The target was a eukaryotic U2A'/phosphoprotein 32 family A C-terminal domain-containing protein, possibly a single domain of it.

Target sequence: MHLRGYKAPAIENFGSTHDQFDTVDLTDNEIRKLDGFPLLKRLKHIILTDNKIIRIAEDLTFQVPNLETLILSGNNFAELKDLDPLSLCKNLTFLTLAQCPVALKPNYRLYVVFRIPNVSLLMSVLVSYFFIK

Starting minibinder: MRVRVNIEPGLEDEISRAIAELLNADLDEARKNDPEFAKAYIARLKSMTDEQRKKKFGSEALVFNFIPDN

Backbone model:
Amino acid sequence: MHLRGYKAPAIENFGSTHDQFDTVDLTDNEIRKLDGFPLLKRLKHIILTDNKIIRIAEDLTFQVPNLETLILSGNNFAELKDLDPLSLCKNLTFLTLAQCPVALKPNYRLYVVFRIPNVSLLMSVLVSYFFIK
Amino acid sequence: MRVRVNIEPGLEDEISRAIAELLNADLDEARKNDPEFAKAYIARLKSMTDEQRKKKFGSEALVFNFIPDN
């Protein structure tokens, strides 16, 4: 499902009929918080490239319980502790924060792997090959 | 205690080598800038099985060598 470039300020207007997509692409909007999904059991891959996100809902795992891939490249995350809600996402294996301020913090890669149980260091390597032009 | 990540002979590939080099560099930097974080991280790595570590870091080729301090 493609929702690119609408300048949306928030994730909203999803309903039960949207629980037929495994992927949503919200690239190039103006979202400030990763929050606002209803229960979407089929949703596995969320692309949020080039938004303005700084915060993640504490209950994100209840909104999207089967999340596997989260692309947060080019957002505004600055503090490592602001990633902590992702620790509850049991199926999250692919996470990128390339071009976020938080990616420049000391021990950023070790922190993410330590806090988020199923995310691997492979994502840092694959970001170099896939998301860097 | 320290850890050195190497590649199993015969399983070397470009991506696995990049993972090992990145992990070794990150652990070395953590030991300098936050020794207590690094100590806890290495203890967690040691408590894992080989299969768990390989899955965690995304390569079947990784070998973890845990080296005691003097």

All structures here were computed, and each outcome reflects a predicted interface score rather than a measured affinity.

## Variant 1: E14M, Y41M and F57S

Three binder residues changed together. E14 in helix 1 had hydrogen-bonded to target Y129, Y41 in helix 2 had rested on target L110 and F114, and F57 in helix 3 had lain against target V113 and L121.

The variant was far inferior by the score, and the starting design remained the incumbent. No reliable binding pose emerged. Losing two aromatic rings and a hydrogen bond probably removed too much support, although no single change could be blamed.

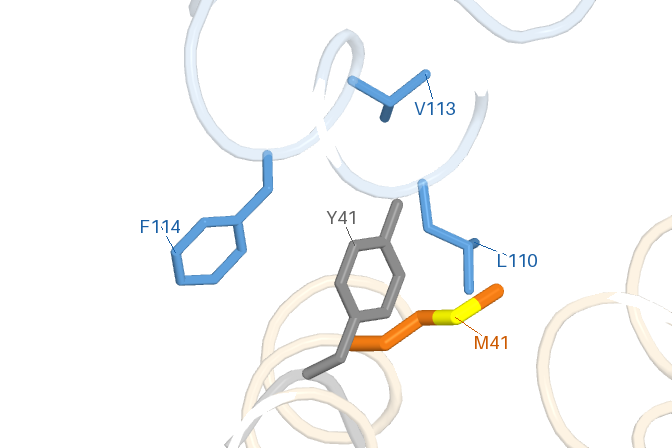
Y41M is laid onto the starting pose beside target L110, V113 and F114, with the old side chain gray, the new one orange and target residues blue. These views use one predicted model apiece and draw its polar contacts as dashes; some don't hold up in repeat predictions, and the text doesn't count them.

## Variant 2: R44Q

Binder R44, in helix 2, had leaned on target F114. R44Q substituted a shorter, uncharged side chain.

Predicted binding was weaker, and the change was discarded. The binder could not be placed with confidence, so no contacts were available to explain the loss.

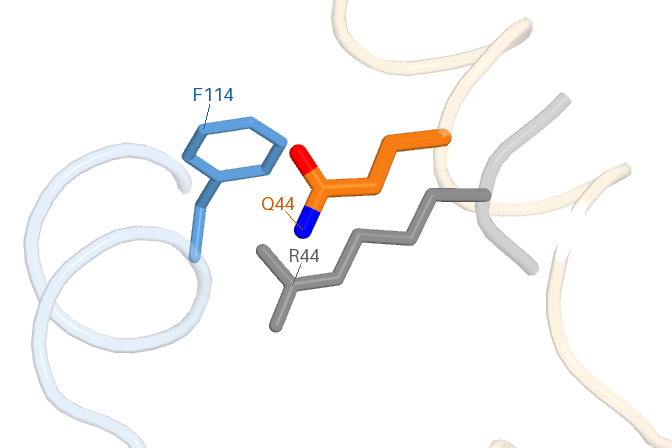
R44Q is shown with target F114.

## Variant 3: F57Y

F57Y added a hydroxyl to the helix 3 ring that lay against target V113 and L121.

This variant outperformed the starting design in silico and became the incumbent. The tyrosine kept both partners, while binder L22 gained contact with target V125 and binder F37 with target F114. The hydroxyl showed no hydrogen bond to the target, so the benefit may have come from a small adjustment in how the binder sat.

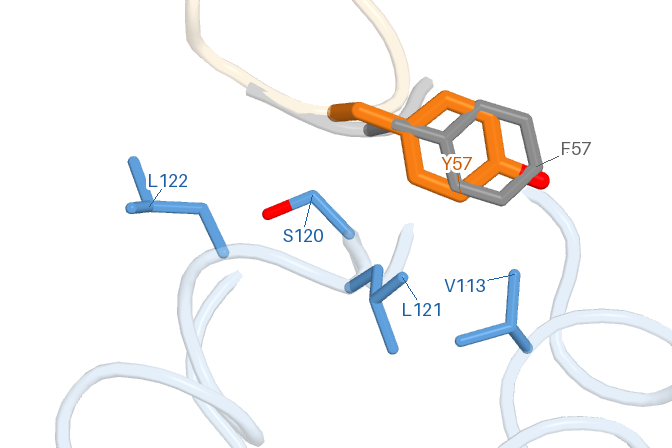
F57Y appears with target V113, S120, L121 and L122.

## Variant 4: F37L

In helix 2, binder F37 had spanned target N107, L110, Y111 and F114. F37L exchanged its ring for a smaller aliphatic group.

The change was predicted to be deleterious and was dropped. Leucine reached target L110 and F114 but lost N107 and Y111. New contacts elsewhere, including a hydrogen bond from the backbone of binder A30 to target N107, did not compensate. The breadth of the ring seemed necessary to cover this patch.

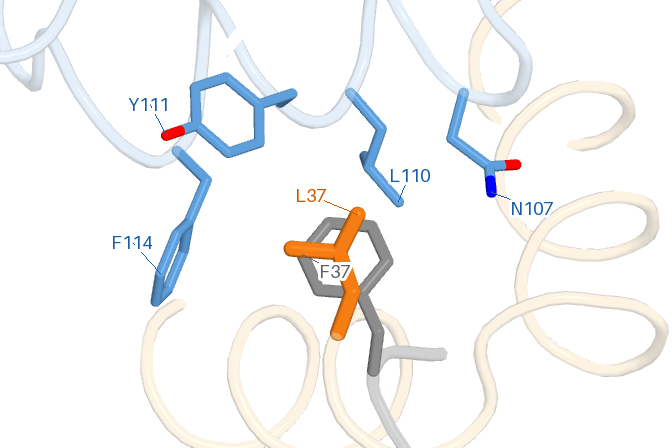
F37L is drawn among target N107, L110, Y111 and F114.

## Variant 5: E14Q, N33A and R44D

Binder E14 had formed a hydrogen bond to target Y129 and a salt bridge to target K133, and binder N33, also in helix 1, had hydrogen-bonded to target N107. Binder R44 had both rested on target F114 and bonded to its backbone.

With all three replaced, predicted binding was much weaker, and the incumbent stood. The pose was uncertain. Glutamine cannot form a salt bridge, and neither alanine nor charged aspartate offers a side-chain hydrogen-bond donor, so several polar links may have failed together.

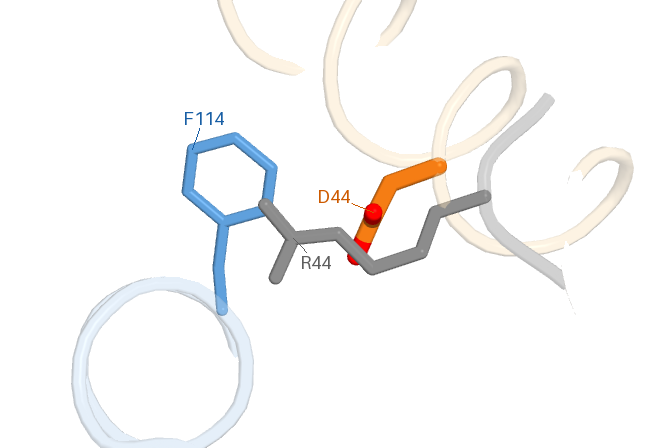
R44D is shown beside target F114.

## Variant 6: L23F and A40R

Both changes enlarged binder side chains. L23 in helix 1 had contacted target L121, and A40 in helix 2 had sat against target F114.

The pair underperformed by a wide margin in silico and was rejected. No dependable pose was found. Crowding at either site was a plausible cause, as was placing a charge against a nonpolar surface.

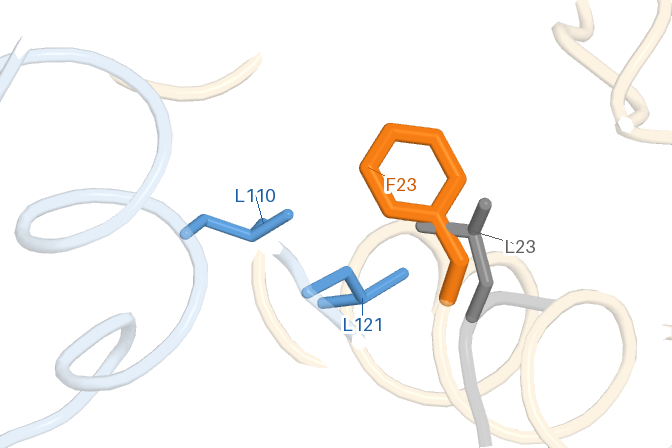
L23F appears with target L110 and L121.

## Variant 7: I15E and R44Q

Binder I15, in helix 1, had touched target L126, while binder R44 had engaged target F114 through packing and a hydrogen bond to its backbone. I15E introduced a charge, and R44Q removed one.

The variant was superior by the score, and both changes were carried forward. Binder Q44 preserved both interactions with target F114, whereas E15 only grazed target L122. Helix 1 changed partners: A18 gained target F130 and L22 gained target L126, while I19 and L22 lost target V125. Because R44Q alone had underperformed, its effect apparently depended on context, whether I15E, the inherited F57Y or both.

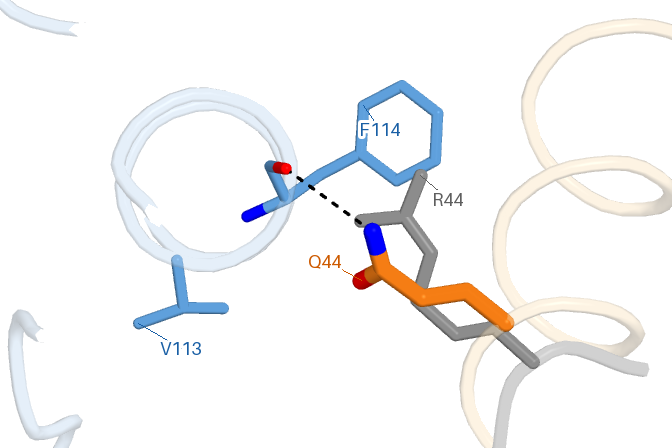
R44Q is drawn with target V113 and F114.

## Variant 8: L27V and Y41E

Binder L27, in helix 1, had made only glancing contact with target L110. Binder Y41 had covered target L110, V113 and F114.

Together the changes were predicted to be strongly deleterious, and neither was kept. The complex had no trustworthy pose. A carboxylate facing three hydrophobic residues was the likelier cause, since burying a charge is costly, but valine's low helix propensity could have contributed.

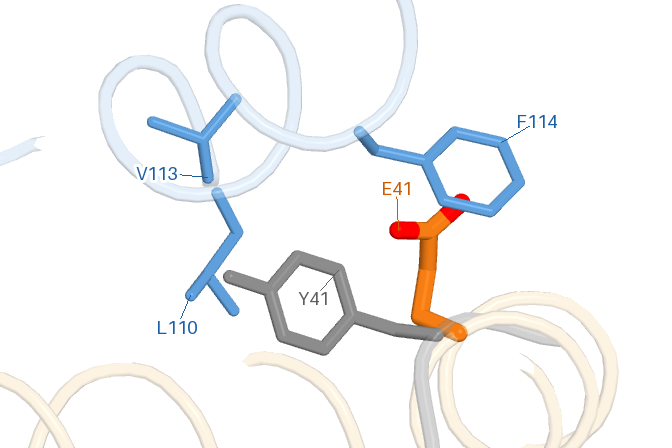
Y41E is laid onto the incumbent's pose beside target L110, V113 and F114.

## Variant 9: D26E, F37A and G58E

Binder D26, in helix 1, had paired with the charge of target R109 and touched target L110. Binder F37 had covered target N107, L110, Y111 and F114, and the binder's loop residue G58 had brushed target S120 and L122.

This combination was far inferior by the score, leaving the incumbent in place. No pose could be assigned confidently. Removal of the ring at position 37 was a reasonable suspect given the F37L result, though either new glutamate might also have interfered.

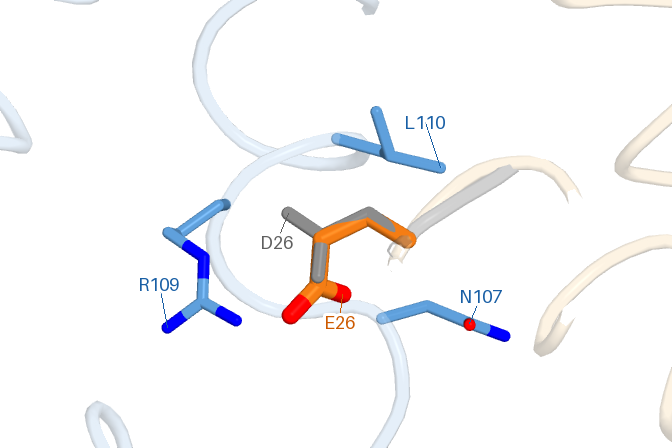
D26E is overlaid on the incumbent's pose with target N107, R109 and L110.

## Variant 10: A30L

A30L enlarged a helix 1 residue that had scarcely reached target N107 and L110.

Predicted binding was weaker, so alanine was retained. The leucine did settle against both target residues, but binder F37 lost its contacts with the same two. The added bulk apparently displaced a more useful neighbor.

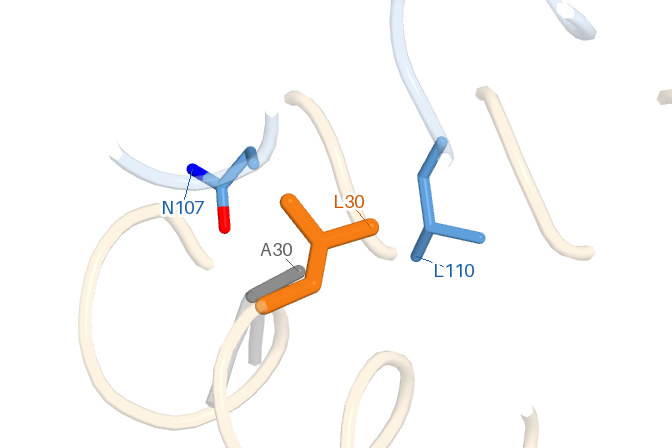
A30L is shown with target N107 and L110.

## Variant 11: E29D

Binder E29, in helix 1, had lightly touched target N107. E29D shortened it while conserving the charge.

The change was predicted to be neutral and was not adopted. Aspartate made the same marginal contact, suggesting that side-chain length mattered little at this edge of the interface.

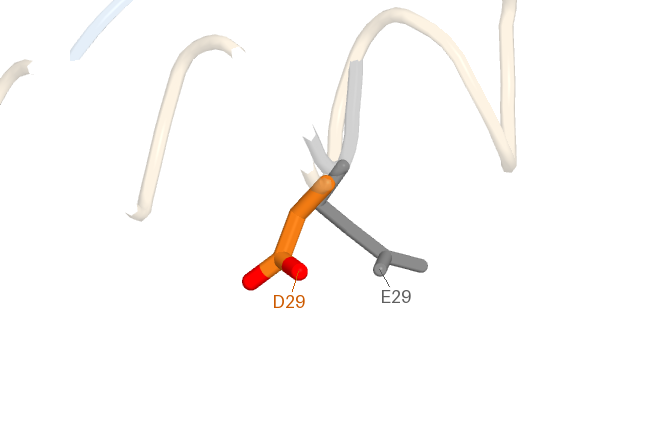
E29D is shown with no target residue near enough to draw.

## Variant 12: Y41F

Y41F removed the hydroxyl from the helix 2 ring that covered target L110, V113 and F114.

Predicted binding was stronger, and this variant became the incumbent. Phenylalanine held all three contacts, and binder L23 gained contact with target L121. A wholly nonpolar ring probably suited this hydrophobic patch because it avoided stripping water from a hydroxyl that had no partner on the target.

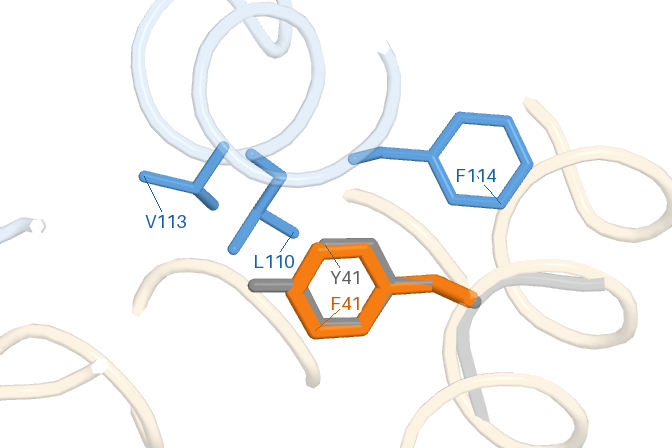
Y41F appears against target L110, V113 and F114.

## Variant 13: L22I

Binder L22, in helix 1, had contacted target R109 and L126. L22I moved the side chain's branch point without altering its size.

The variant was about level by the score, and the incumbent was unchanged. Isoleucine met the same two partners, so the site appeared to accept either shape.

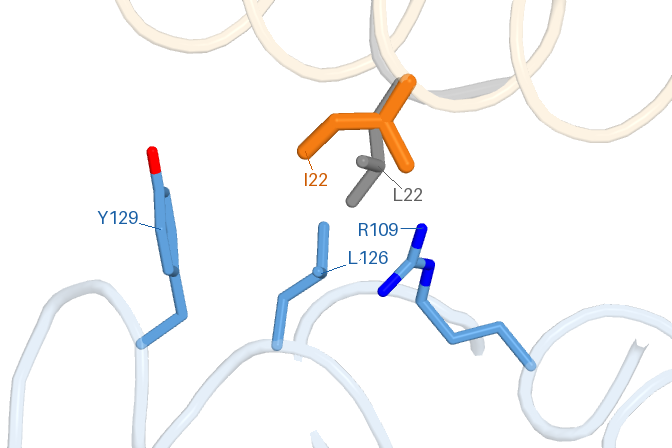
L22I is drawn with target R109, L126 and Y129.

## Variant 14: K32E

K32E reversed the charge of a helix 1 residue that had no persistent contact with the target.

Predicted binding was essentially unchanged, and lysine stayed. Glutamate likewise found no steady partner, which probably explained why even a charge reversal was tolerated.

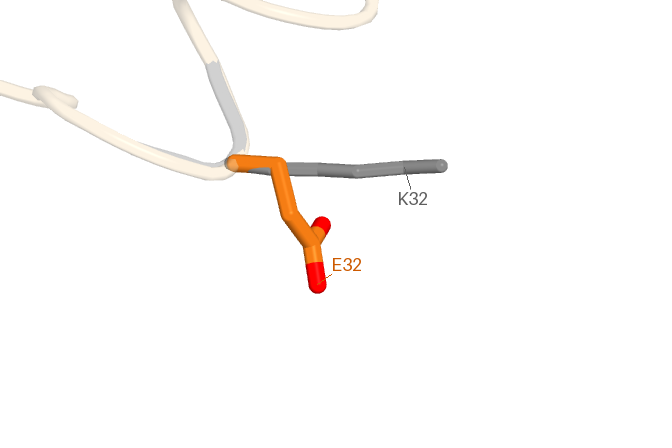
K32E is shown with no target residue within drawing range.

## Variant 15: F41N

Binder F41 had rested on target L110, V113 and F114. F41N put a small polar amide in its place.

The variant underperformed in silico and was set aside. Asparagine lost target V113 and only skimmed L110 and F114. This single change supported the inference that position 41 needed a large nonpolar surface.

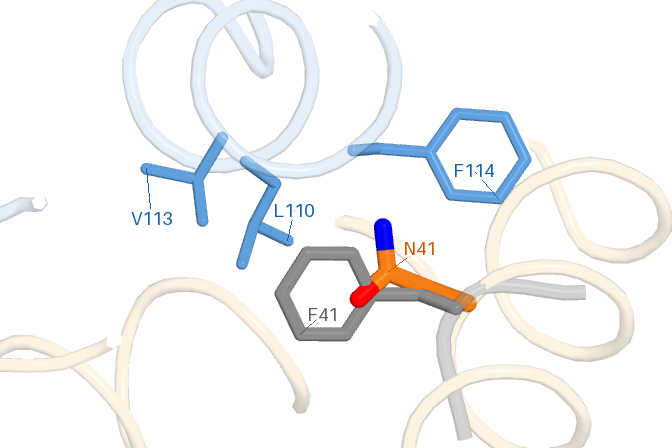
F41N appears with target L110, V113 and F114.

## Variant 16: F41L and Y57E

Two binder rings were replaced. F41 had covered target L110, V113 and F114, and Y57 had lain against target V113 and L121.

The pair was inferior by the score and was not retained. Binder L41 kept target L110 and F114 but missed V113, while binder E57 traded the tyrosine's packing for a backbone-to-backbone hydrogen bond with target L122. Binder F37 and A40 lost target F114, and binder L22 lost target R109, although contacts formed elsewhere, including binder I19 and L23 with target V125. Thinner coverage of target V113 and F114 may have outweighed the gains, but the two changes could not be separated.

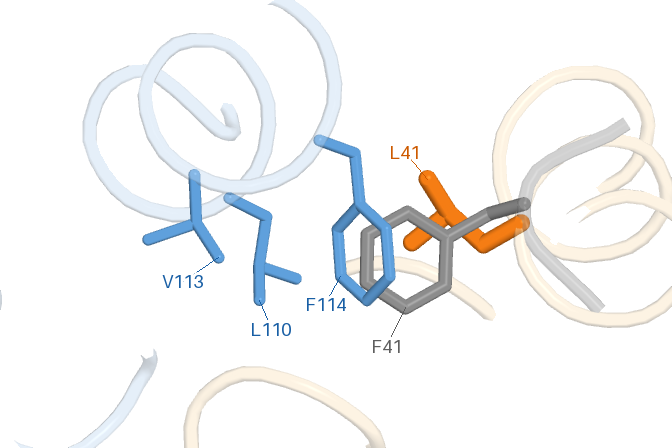
F41L is shown beside target L110, V113 and F114.

## Variant 17: N70Q

N70Q lengthened the binder's C-terminal loop residue, which had made no lasting contact with the target.

In silico, the variant roughly matched the incumbent, which was kept. Glutamine also made no stable contact, consistent with a position outside the interface.

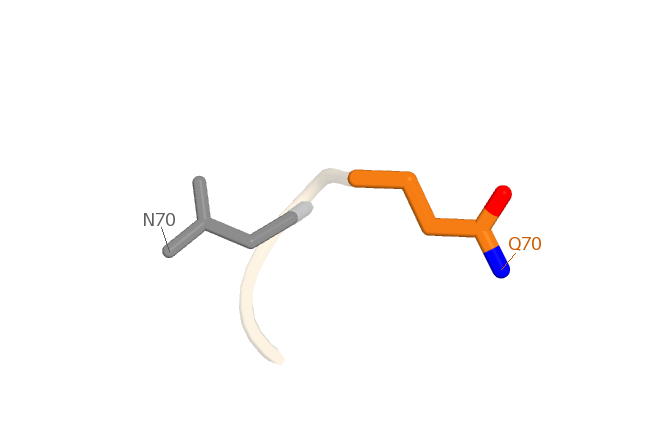
N70Q is drawn without target residues, none being close enough.

## Variant 18: L22I, D50P and Y57L

Binder L22 had touched target R109 and L126. In helix 3, binder D50 had lacked a steady target partner, and Y57 had contacted target V113 and L121.

The combination was predicted to be beneficial, and all three changes entered the incumbent. Binder I22 now lay against target V125 and Y129, P50 still had no regular contact, and L57 formed a backbone-to-backbone hydrogen bond with target L122. Binder L23 gained target V125 and binder F64 gained target L121, while binder K56 lost a hydrogen bond to the backbone of target V119.

L22I alone had been neutral, and the same bond to target L122 had appeared in the inferior variant 16, so neither seemed sufficient. The gain may have reflected a joint repacking along target L121, V125 and Y129.

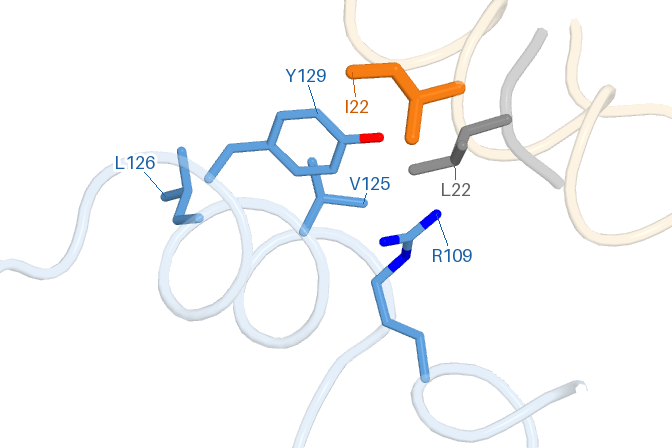
L22I appears with target R109, V125, L126 and Y129.

## What the predictions favored

Variant 18 was the best design overall, far superior to the start by the score and with a confidently predicted interface. It carried I15E, L22I, Y41F, R44Q, D50P and F57L, the last by way of tyrosine.

Final sequence: MRVRVNIEPGLEDEESRAIAEILNADLDEARKNDPEFAKAFIAQLKSMTPEQRKKKLGSEALVFNFIPDN

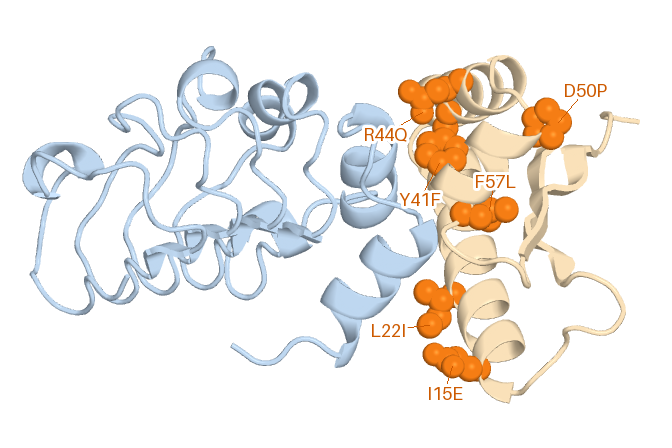
The final complex shows the target in pale blue and the binder in pale orange, with side chains that differ from the start as orange spheres.

The predictions favored broad nonpolar coverage of target L110, Y111, V113 and F114, best supplied by phenylalanines at binder positions 37 and 41. Aliphatic residues at binder positions 19, 22 and 23, helped by F64, covered target L121, L122, V125 and Y129, and binder L27 added to the packing on target L110.

Polar links surrounded this core, although their individual worth was not established: binder D26 to target R109, binder N33 to target N107, and binder Q44 and K56 to the target backbone. Binder position 57 accommodated either a packing tyrosine or, alongside other changes, a leucine that bonded through its backbone. The changes tried at binder positions 29, 32 and 70 mattered little.

The predictions disfavored shrinking the ring at binder position 37, placing a small polar residue at 41, and adding bulk at 30. Charges at 40, 41 or 57 and a larger residue at 23 also appeared best avoided, though these were tested only in combination. The favored binder kept its two central rings on the target's hydrophobic patch, with alanines at 30 and 40 leaving them room.